Mutating an antibody against a PepSY domain-containing protein

The surface that this antibody covered on its target, a PepSY domain-containing protein, was largely helical, with an adjoining loop and stretches of strand. It offered exposed aromatic rings among polar and positively charged side chains.

Target sequence: MKVTKKDILSIKAGSSKVMQLDSYKDCVNARSYAYQLAFTDPRENVERYSISIDKDKNQITIEAIKK

Starting antibody variable domains: VH: QVQLVESGGGVVQPGRSLRLSCAASGFTLGNSFMHWVRQAPGKGLEWVAVIYVPKGVTYSVDSVKGRFTISRDNSKNTLFLQMNSLRAEDTAVYYCAKDGSPGPLIGSLDVWGQGTTVTVSS VL: QSVLTQPPSVSAAPGQKVTISCSGSSSNVDDMYVSWYQQLPGTAPKLLIYDTDKRPSGIPDRFSGSKSGTSTTLGITGLQTGDEADYYCGTLLNPENFDVFGGGTKLTVL

Backbone model:
């Protein structure tokens, strides 16, 4: 599974999304992409993204932190 | 060649303000992530603030949030750090630095200025 | 203290090899791409390695970066007295973790 810009930008401010990916490397790439989107595609009510990865499950959790 | 030159440092009393400038030459700020990094005497490097110049999105370390503002003037190809309510612990050499070319990876600071010294003492 | 941990100092004789480690205290930091910086006495930092193992133009190949498990390593071979400096690791920008740099490692060439 590949994480898209829409997957990240659609997360409601104050909410989280959990995504199951194919590899740990995909999780690391998705984390970097989310950090970059906070700068390149800023959202009116989102300050930043808070991200965690479960290495054993190749699972990434992305939270859109409210301003 | 690509160059950054900081200015505006000095000796000031606590509670006062300073504005640092970073003049860029050999490249245009307008597509860059730009940073301020400081180093207290005898200490390590501490990141202070970042701006993504095209969109003006900024972040700063918690210890300066509300006191320091990173900004730019694209017409002058210049980055700024406005430092208000200065404290003794802000004493450091302040460097401006360019993040590498825009892409998926941020945080490799490939061009650094020479630094400008800020001393905050009574 | 820094989230990125480096030994405070290392030393070796001219011509020898040293390694400097950089490890994070949390899993999110450990697996980020790492840059390395050299700071010669009285000068600004200079980028040595980016993206864990890539050298910018002009950096000699006796400087190398690698990853071993959860640790990232800077290697310097053929040590010269001019390599005596402070060395910092740094991560990609992470708004959750403002500790972008390790605490630094002083290299002494004896």
């Amino acid at each position: 599974m590949k994480v898209t810009k829409k997957d990240i930008l659609s997360i409601k401010a104050g909410s989280s999304k959990v995504m199951q990916l194919d590899s740990y490397k995909d999780c690391v790439n998705a984390r970097s992409y989310a950090y970059q989107l906070a700068f390149t595609d800023p959202r009116e009510n989102v300050e930043r993204y808070s991200i965690s990865i479960d290495k054993d499950k190749n699972q990434i959790t992305i939270e859109a932190i409210k301003k | 060649q690509v160059q950054l030159v900081e200015s505006g440092g000095g000796v000031v009393q606590p509670g006062r303000s300073l504005r640092l400038s970073c003049a860029a030459s050999g490249f245009t700020l307008g597509n860059s992530f730009m940073h301020w990094v400081r180093q207290a005497p005898g200490k390590g490097l501490e990141w202070v603030a970042v701006i993504y110049v095209p969109k003006g999105v900024t972040y700063s370390v918690d210890s300066v949030k509300g006191r320091f503002t990173i900004s730019r003037d694209n017409s002058k190809n210049t980055l700024f750090l406005q430092m208000n309510s200065l404290r003794a612990e802000d004493t450091a050499v302040y460097y401006c630095a360019k993040d590498g070319s825009p892409g998926p990876l941020i945080g490799s600071l490939d061009v650094w200025g020479q630094g400008t010294t800020v001393t905050v003492s009574s | 203290q820094s989230v990125l941990t480096q030994p405070p100092s290392v030393s070796a004789a001219p011509g020898q090899k040293v390694t400097i480690s950089c490890s994070g205290s949390s899993s999110n930091v450990d697996d980020m791409y790492v840059s390395w910086y050299q700071q010669l006495p009285g000068t600004a930092p200079k980028l040595l390695i980016y993206d864990t193992d890539k050298r910018p133009s002009g950096i000699p190949d006796r400087f190398s970066g690698s990853k071993s498990g959860t640790s990232t390593t800077l290697g310097i071979t053929g040590l010269q007295t001019g390599d005596e400096a402070d060395y910092y690791c740094g991560t990609l920008l992470n708004p959750e973790n403002f500790d972008v740099f390790g605490g630094g490692t002083k290299l002494t060439v004896l």

Residues are numbered sequentially along each chain, not by an antibody convention. All structures, and all verdicts on whether a mutation strengthened, weakened or maintained binding, came from computation rather than experiment.

At the start, heavy-chain Phe33, Val50, Tyr52, Val57 and Tyr59 gathered around target Phe39. Light-chain Asn94 and Pro95 lay against target Tyr35, while light-chain Asp31 reached target Tyr24 and Lys55. This antibody was the first working design, meaning the best so far, on which new mutations were made.

1. Heavy-chain proline 104, which grazed target Ser32 and Gln36, was mutated to glycine. The change was predicted to be harmless but no real gain, so it was not kept. Glycine made no lasting target contact, suggesting that the proline's contacts had mattered little.

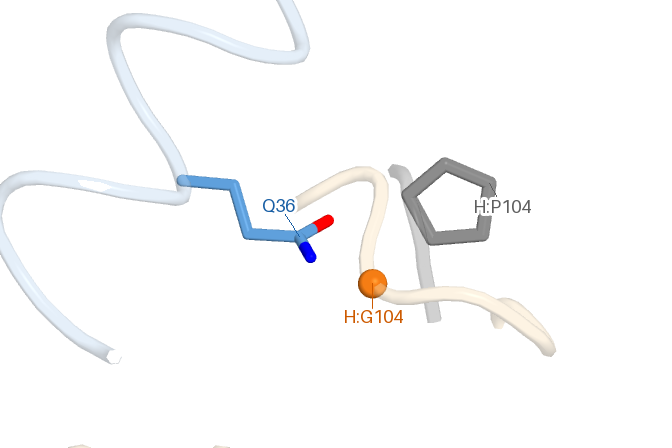
Heavy-chain proline 104 to glycine beside target Gln36, with the old side chain in gray, the new in orange and the target in blue. Throughout, dashed lines are the polar contacts of just the one model drawn; the discussion ignores those that don't recur across predictions.

2. This design combined heavy-chain phenylalanine 33 to isoleucine, heavy-chain isoleucine 106 to methionine and light-chain aspartate 30 to glutamate. The phenylalanine had rested on target Phe39, the isoleucine had brushed target Gln36, and the aspartate had no regular partner. The set was predicted to be very harmful and was dropped. No reliable binding arrangement emerged. Lost ring-to-ring packing may have contributed, though no mutation was isolated.

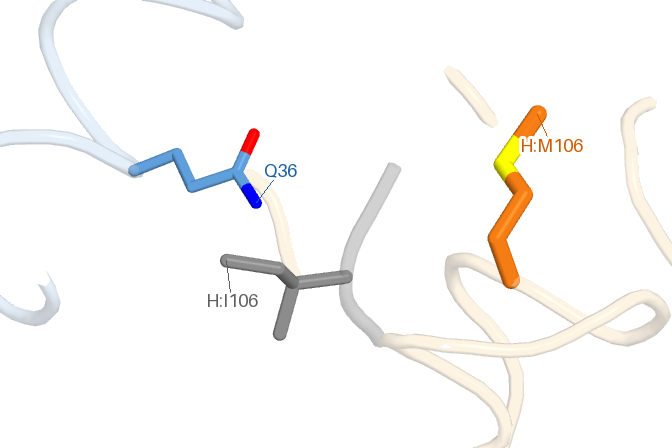
Heavy-chain isoleucine 106 to methionine near target Gln36, overlaid on the earlier pose.

3. Heavy-chain phenylalanine 33 to isoleucine was paired with heavy-chain glycine 103 to proline. The ring had leaned on target Phe39, and the glycine had just reached target Gln36. Predicted to be severely harmful, the pair was discarded. The antibody could not be placed with confidence, perhaps owing to the missing ring, a stiffened loop or both.

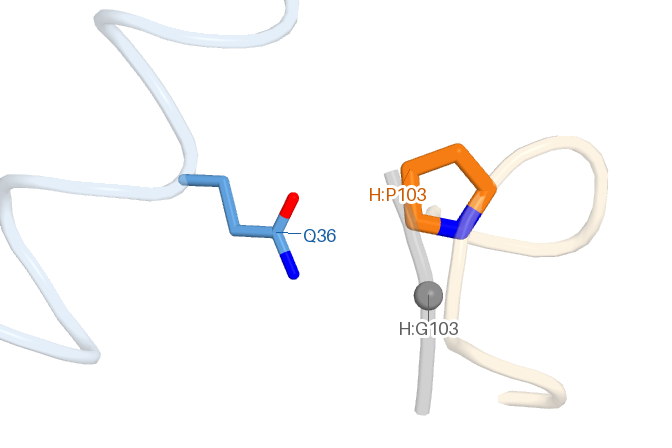
Heavy-chain glycine 103 to proline near target Gln36, overlaid on the earlier pose.

4. The mutations were heavy-chain valine 57 to tryptophan, heavy-chain isoleucine 106 to leucine and light-chain asparagine 28 to leucine. The valine had sat against target Phe39 and Pro42, while the isoleucine skimmed target Gln36 and the asparagine target Arg31 and Ile51. They were predicted to be very harmful together and were left behind. The modelled complex was uncertain; tryptophan may have overfilled the valine's space.

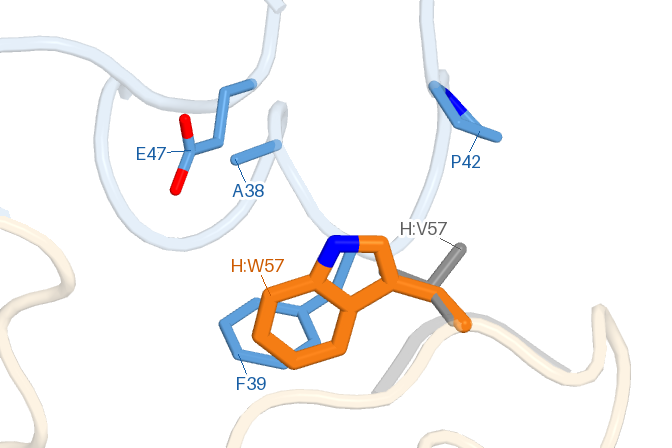
Heavy-chain valine 57 to tryptophan among target Ala38, Phe39, Pro42 and Glu47, overlaid on the earlier pose.

5. Heavy-chain proline 102 to leucine, heavy-chain proline 104 to glycine and light-chain aspartate 30 to glutamate came together. Of the old residues, only Pro104 had touched the target, faintly, at Ser32 and Gln36. The combination was predicted to be helpful and became the working design. The antibody shifted: light-chain Glu30 formed a salt bridge with target Lys55 and a backbone hydrogen bond to target Tyr24, and heavy-chain Leu102 grazed target Gln36. Hydrogen bonds also linked heavy-chain Lys55 to the target Thr40 backbone and the light-chain Ser27 backbone to target Arg31. Light-chain Asp31 gained packing against target Ile53, while light-chain Asn94 eased off target Tyr35. Glutamate's longer reach plausibly suited the target's lysine, but removing the prolines may also have let the antibody settle.

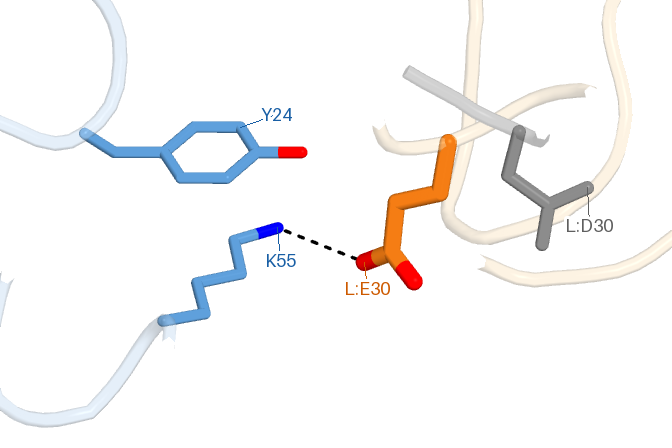
Light-chain aspartate 30 to glutamate with target Tyr24 and Lys55.

6. Light-chain leucine 93, then lying against target Ser32 and Tyr35, was mutated to glutamate. This was predicted to be harmful and was not adopted. Glutamate only brushed those residues, and the recently gained hydrogen bonds to target Tyr24, Arg31 and Thr40 disappeared. A charge was probably a poor substitute for a hydrocarbon beside an aromatic ring.

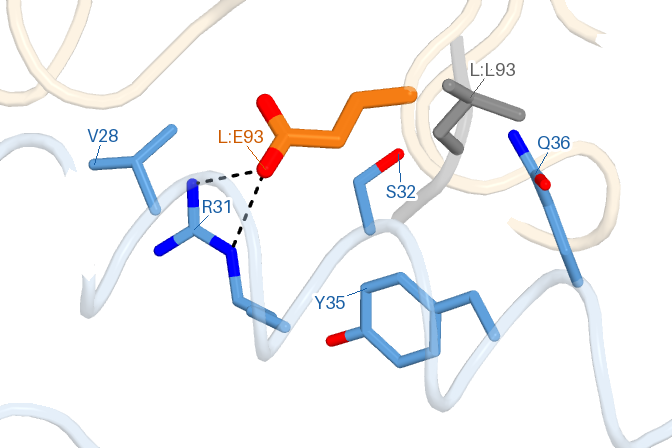
Light-chain leucine 93 to glutamate among target Val28, Arg31, Ser32, Tyr35 and Gln36.

7. Heavy-chain lysine 55, hydrogen-bonded to the backbone of target Thr40, was mutated to methionine. The lysine stayed, as the swap was predicted to be harmful. Methionine nestled against target Thr40 and Pro42, but its side chain could not donate that bond, and light-chain contacts with target Arg31, Tyr35 and Ile53 were lost. Packing apparently did not replace the polar link.

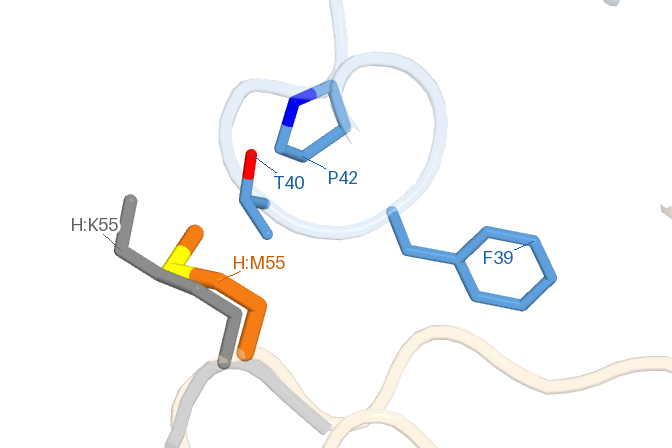
Heavy-chain lysine 55 to methionine with target Phe39, Thr40 and Pro42.

8. Heavy-chain valine 50, which abutted target Phe39, was mutated to tryptophan. A strongly harmful effect was predicted, and valine was retained. No dependable complex was found, most likely because the large ring crowded the space that target Phe39 occupied.

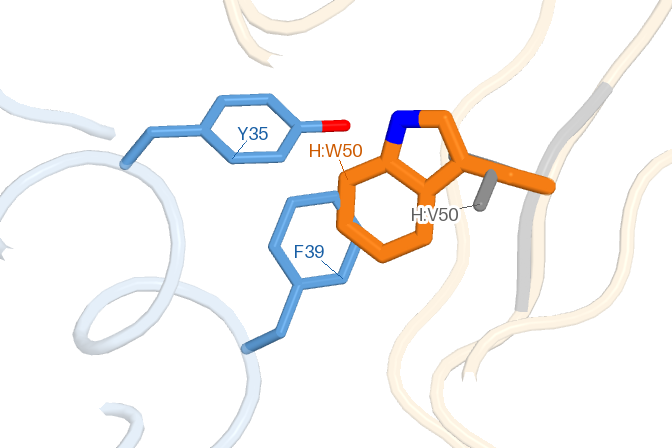
Heavy-chain valine 50 to tryptophan near target Tyr35 and Phe39, overlaid on the earlier pose.

9. In the heavy chain, threonine 58 to asparagine accompanied isoleucine 106 to methionine. The old residues had lightly touched target Phe39 and Gln36, respectively. Predicted to be helpful, both entered the working design. Neither new residue held a steady target contact. Instead, light-chain Asp31 and Met32 closed against target Arg31, and light-chain Leu93 against target Phe39. Light-chain Pro95 lost its packing with target Ile51, and light-chain Glu96 its hydrogen bond to target Ser50. The benefit seemed indirect, and the contacts did not reveal its source.

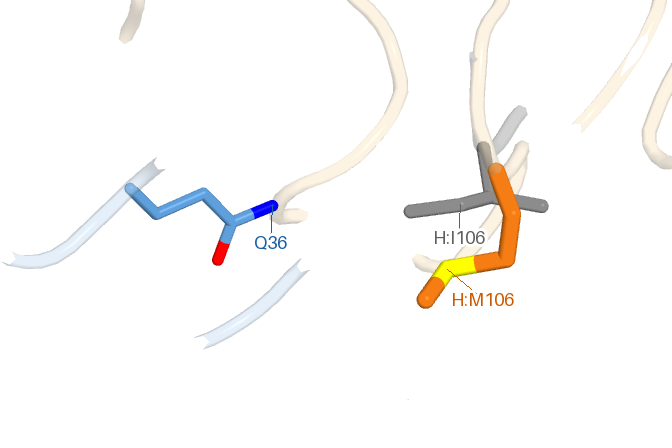
Heavy-chain isoleucine 106 to methionine near target Gln36.

10. The light chain received tyrosine 33 to methionine, leucine 93 to phenylalanine and proline 95 to tryptophan. The tyrosine had covered target Val28, Asn29 and Ser32, hydrogen-bonding to Asn29; the leucine had met target Phe39, and the proline target Tyr35 and Arg48. The design was predicted to be very harmful and was set aside. Methionine kept the packing without the hydrogen bond, and the new rings touched more of the helix. Light-chain Asp31 gained a salt bridge with target Arg31 but lost its packing, and light-chain Ser27 lost its bond. The added bulk may have displaced their loop.

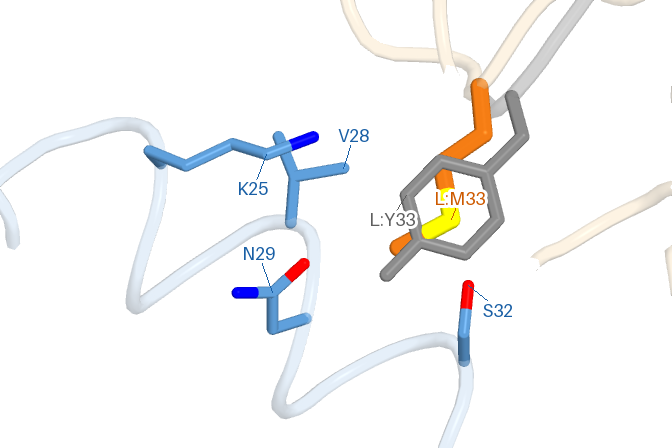
Light-chain tyrosine 33 to methionine with target Lys25, Val28, Asn29 and Ser32.

11. Heavy-chain phenylalanine 33 to glutamine was joined by light-chain aspartate 31 to phenylalanine. The old ring had contacted target Gln36, Phe39 and Thr40; the aspartate had hydrogen-bonded to target Tyr24 and, through its backbone, Arg31, while lying against target Arg31 and Ile53. The pair was rejected, predicted to be highly harmful. Its position on the target was unresolved, and either lost aromatic packing or lost polar bonding could explain that.

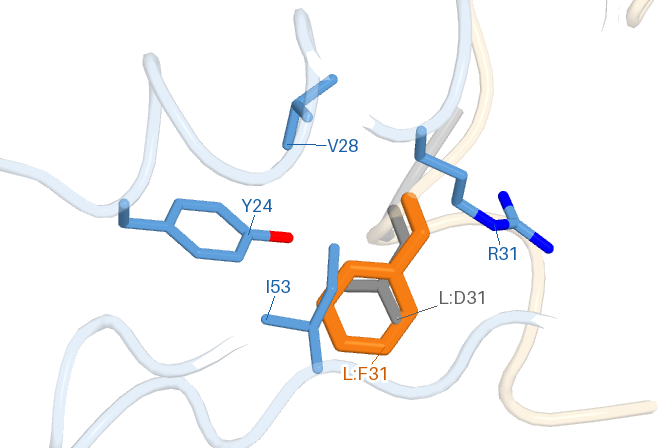
Light-chain aspartate 31 to phenylalanine among target Tyr24, Val28, Arg31 and Ile53, overlaid on the earlier pose.

12. Heavy-chain glycine 103, now without a consistent target contact, was mutated to proline alone. This was predicted to be very harmful, so glycine remained. Proline scarcely reached target Gln36, yet heavy-chain Lys55 and light-chain Ser27 lost their hydrogen bonds. Its restricted backbone probably reshaped the loop and disturbed the wider fit.

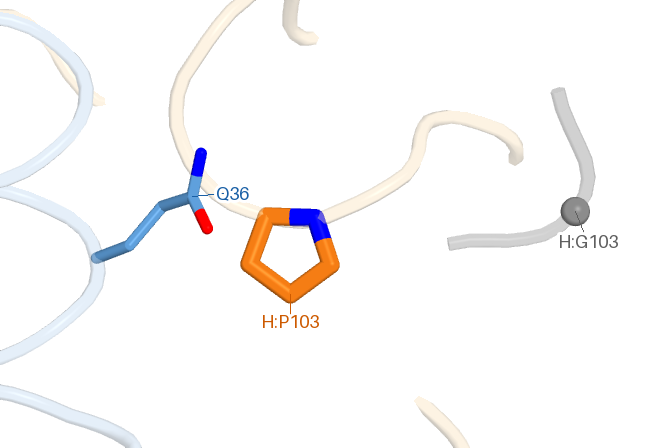
Heavy-chain glycine 103 to proline near target Gln36, with the old antibody overlaid on the new pose.

13. Heavy-chain tyrosine 52 to isoleucine came with light-chain aspartate 31 to proline. The tyrosine had rested on target Phe39 and Thr40, and the aspartate had engaged target Tyr24, Arg31 and Ile53. Together they were predicted to be severely harmful, and neither was kept. With no trustworthy structure the cause stayed open, although isoleucine lacks the ring and proline cannot donate hydrogen bonds.

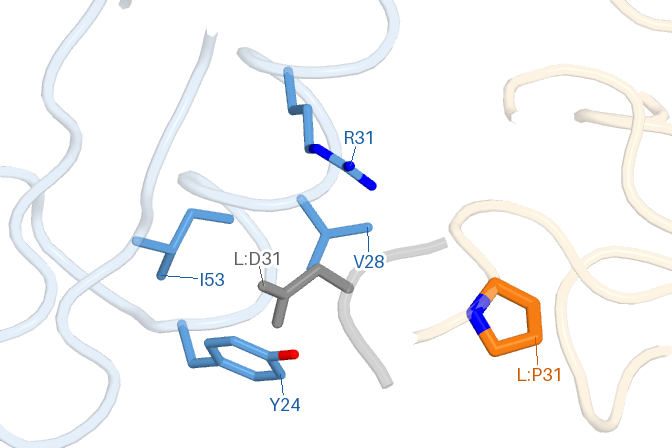
Light-chain aspartate 31 to proline among target Tyr24, Val28, Arg31 and Ile53, overlaid on the earlier pose.

14. Heavy-chain tyrosine 52, still against target Phe39 and Thr40, was mutated to aspartate. On its own this was predicted to be very harmful, leaving the working design unchanged. No convincing complex formed in the model. A short, charged side chain presumably could not replace a broad ring on this largely nonpolar patch.

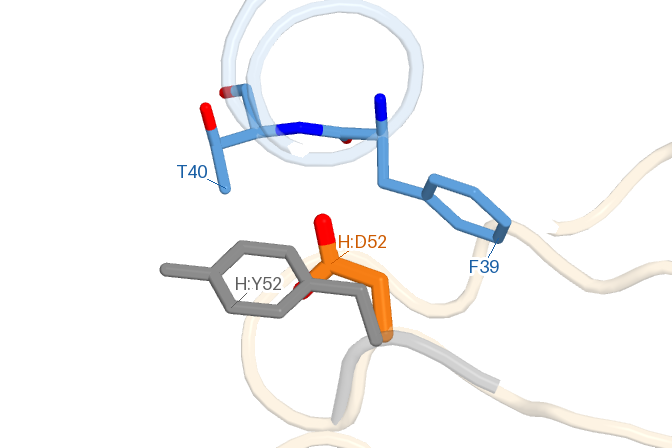
Heavy-chain tyrosine 52 to aspartate near target Phe39 and Thr40, overlaid on the earlier pose.

15. Heavy-chain valine 57, light-chain methionine 32 and light-chain asparagine 94 were each mutated to tryptophan. The valine had contacted target Phe39 and Pro42, the methionine target Arg31, and the asparagine, faintly, target Arg31 and Tyr35. Predicted to be strongly harmful, the design went no further. Its placement was unreliable, plausibly from crowding, though no single tryptophan could be blamed.

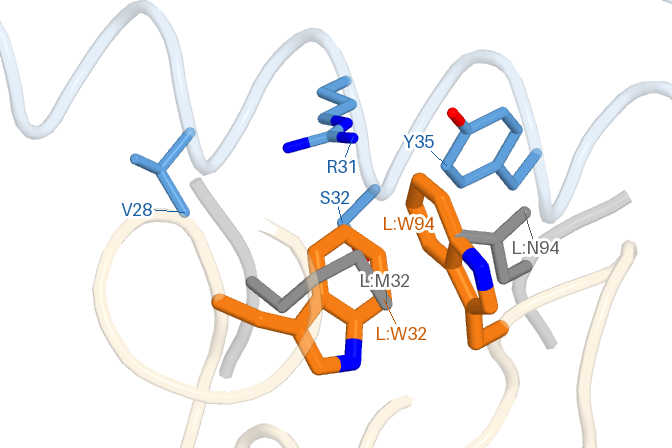
Light-chain methionine 32 and asparagine 94 to tryptophan with target Val28, Arg31, Ser32 and Tyr35.

16. Light-chain tyrosine 33, which spanned target Val28, Asn29 and Ser32 and hydrogen-bonded to Asn29, was mutated to histidine. The mutation was predicted to be helpful and joined the working design. Histidine stayed against target Val28 and Asn29 but hydrogen-bonded to target Ser32. Light-chain Asn94 regained packing with target Tyr35, while light-chain Met32 lost its packing with target Arg31. A smaller polar ring seemed to fit this stretch of helix better.

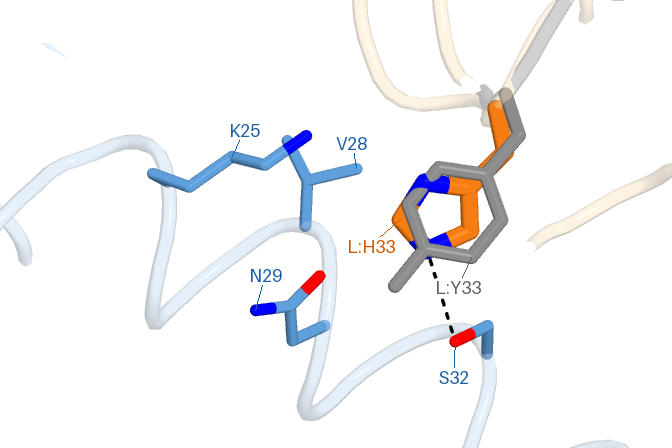
Light-chain tyrosine 33 to histidine with target Lys25, Val28, Asn29 and Ser32.

17. This design carried heavy-chain tyrosine 59 to tryptophan, light-chain glutamate 30 to tyrosine and light-chain leucine 93 to phenylalanine. The tyrosine and leucine had flanked target Phe39, and the glutamate had held target Tyr24 and Lys55. The set was predicted to be very harmful and was dropped. Tryptophan and phenylalanine still met target Phe39, the latter adding target Tyr35 and Gln36, but light-chain Tyr30 found no steady partner, and contacts with target Arg31 and Ile53 fell away. The lost salt bridge, the extra bulk or both may have been responsible.

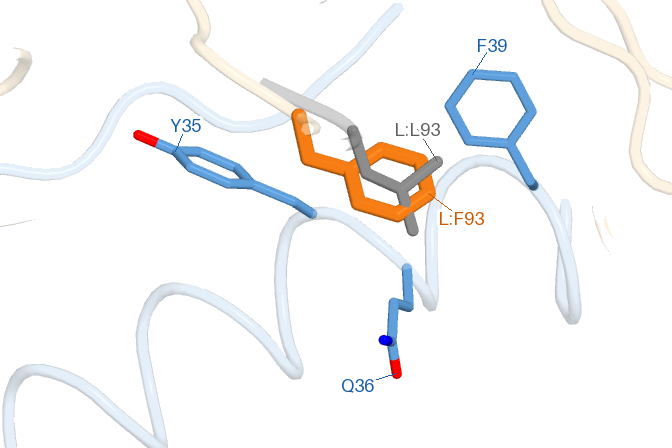
Light-chain leucine 93 to phenylalanine with target Tyr35, Gln36 and Phe39.

Design 16 was the best overall, with a confidently modelled interface and far better predicted binding than the start. It carried heavy-chain Asn58, Leu102, Gly104 and Met106, and light-chain Glu30 and His33.

Final sequence: VH: QVQLVESGGGVVQPGRSLRLSCAASGFTLGNSFMHWVRQAPGKGLEWVAVIYVPKGVNYSVDSVKGRFTISRDNSKNTLFLQMNSLRAEDTAVYYCAKDGSLGGLMGSLDVWGQGTTVTVSS VL: QSVLTQPPSVSAAPGQKVTISCSGSSSNVEDMHVSWYQQLPGTAPKLLIYDTDKRPSGIPDRFSGSKSGTSTTLGITGLQTGDEADYYCGTLLNPENFDVFGGGTKLTVL

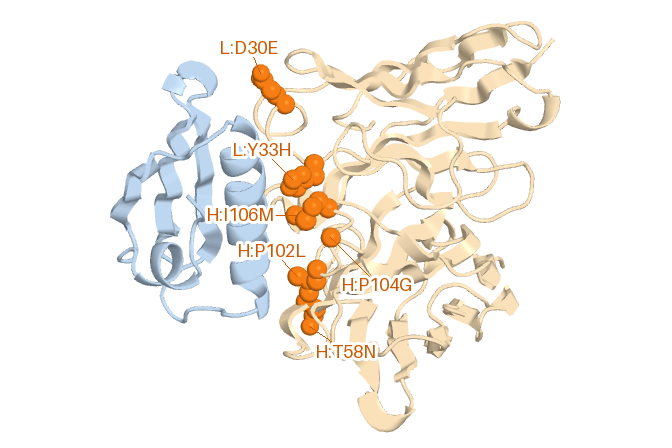
The final complex, with the target pale blue, the antibody pale orange and side chains that differ from the start as orange spheres.

The predictions favored a close-fitting nonpolar pocket around target Phe39: aromatic rings at heavy-chain 33, 52 and 59, compact valines at heavy-chain 50 and 57, and light-chain Leu93 and Phe98. Beside it, light-chain Asn94 and Pro95 covered target Tyr35. Farther out, they favored polar partners: heavy-chain Lys55 for the target Thr40 backbone, acidic light-chain Glu30 and Asp31 for target Lys55, Tyr24 and Arg31, and a small hydrogen-bonding ring at light-chain 33 for target Ser32.

Single mutations argued against great bulk at heavy-chain 50, negative charge at heavy-chain 52 or light-chain 93, methionine at heavy-chain 55 and proline at heavy-chain 103. Large rings at heavy-chain 57 or light-chain 93, and replacements of heavy-chain Phe33 or light-chain Asp31, also looked best avoided, though those predictions rested only on combined mutations.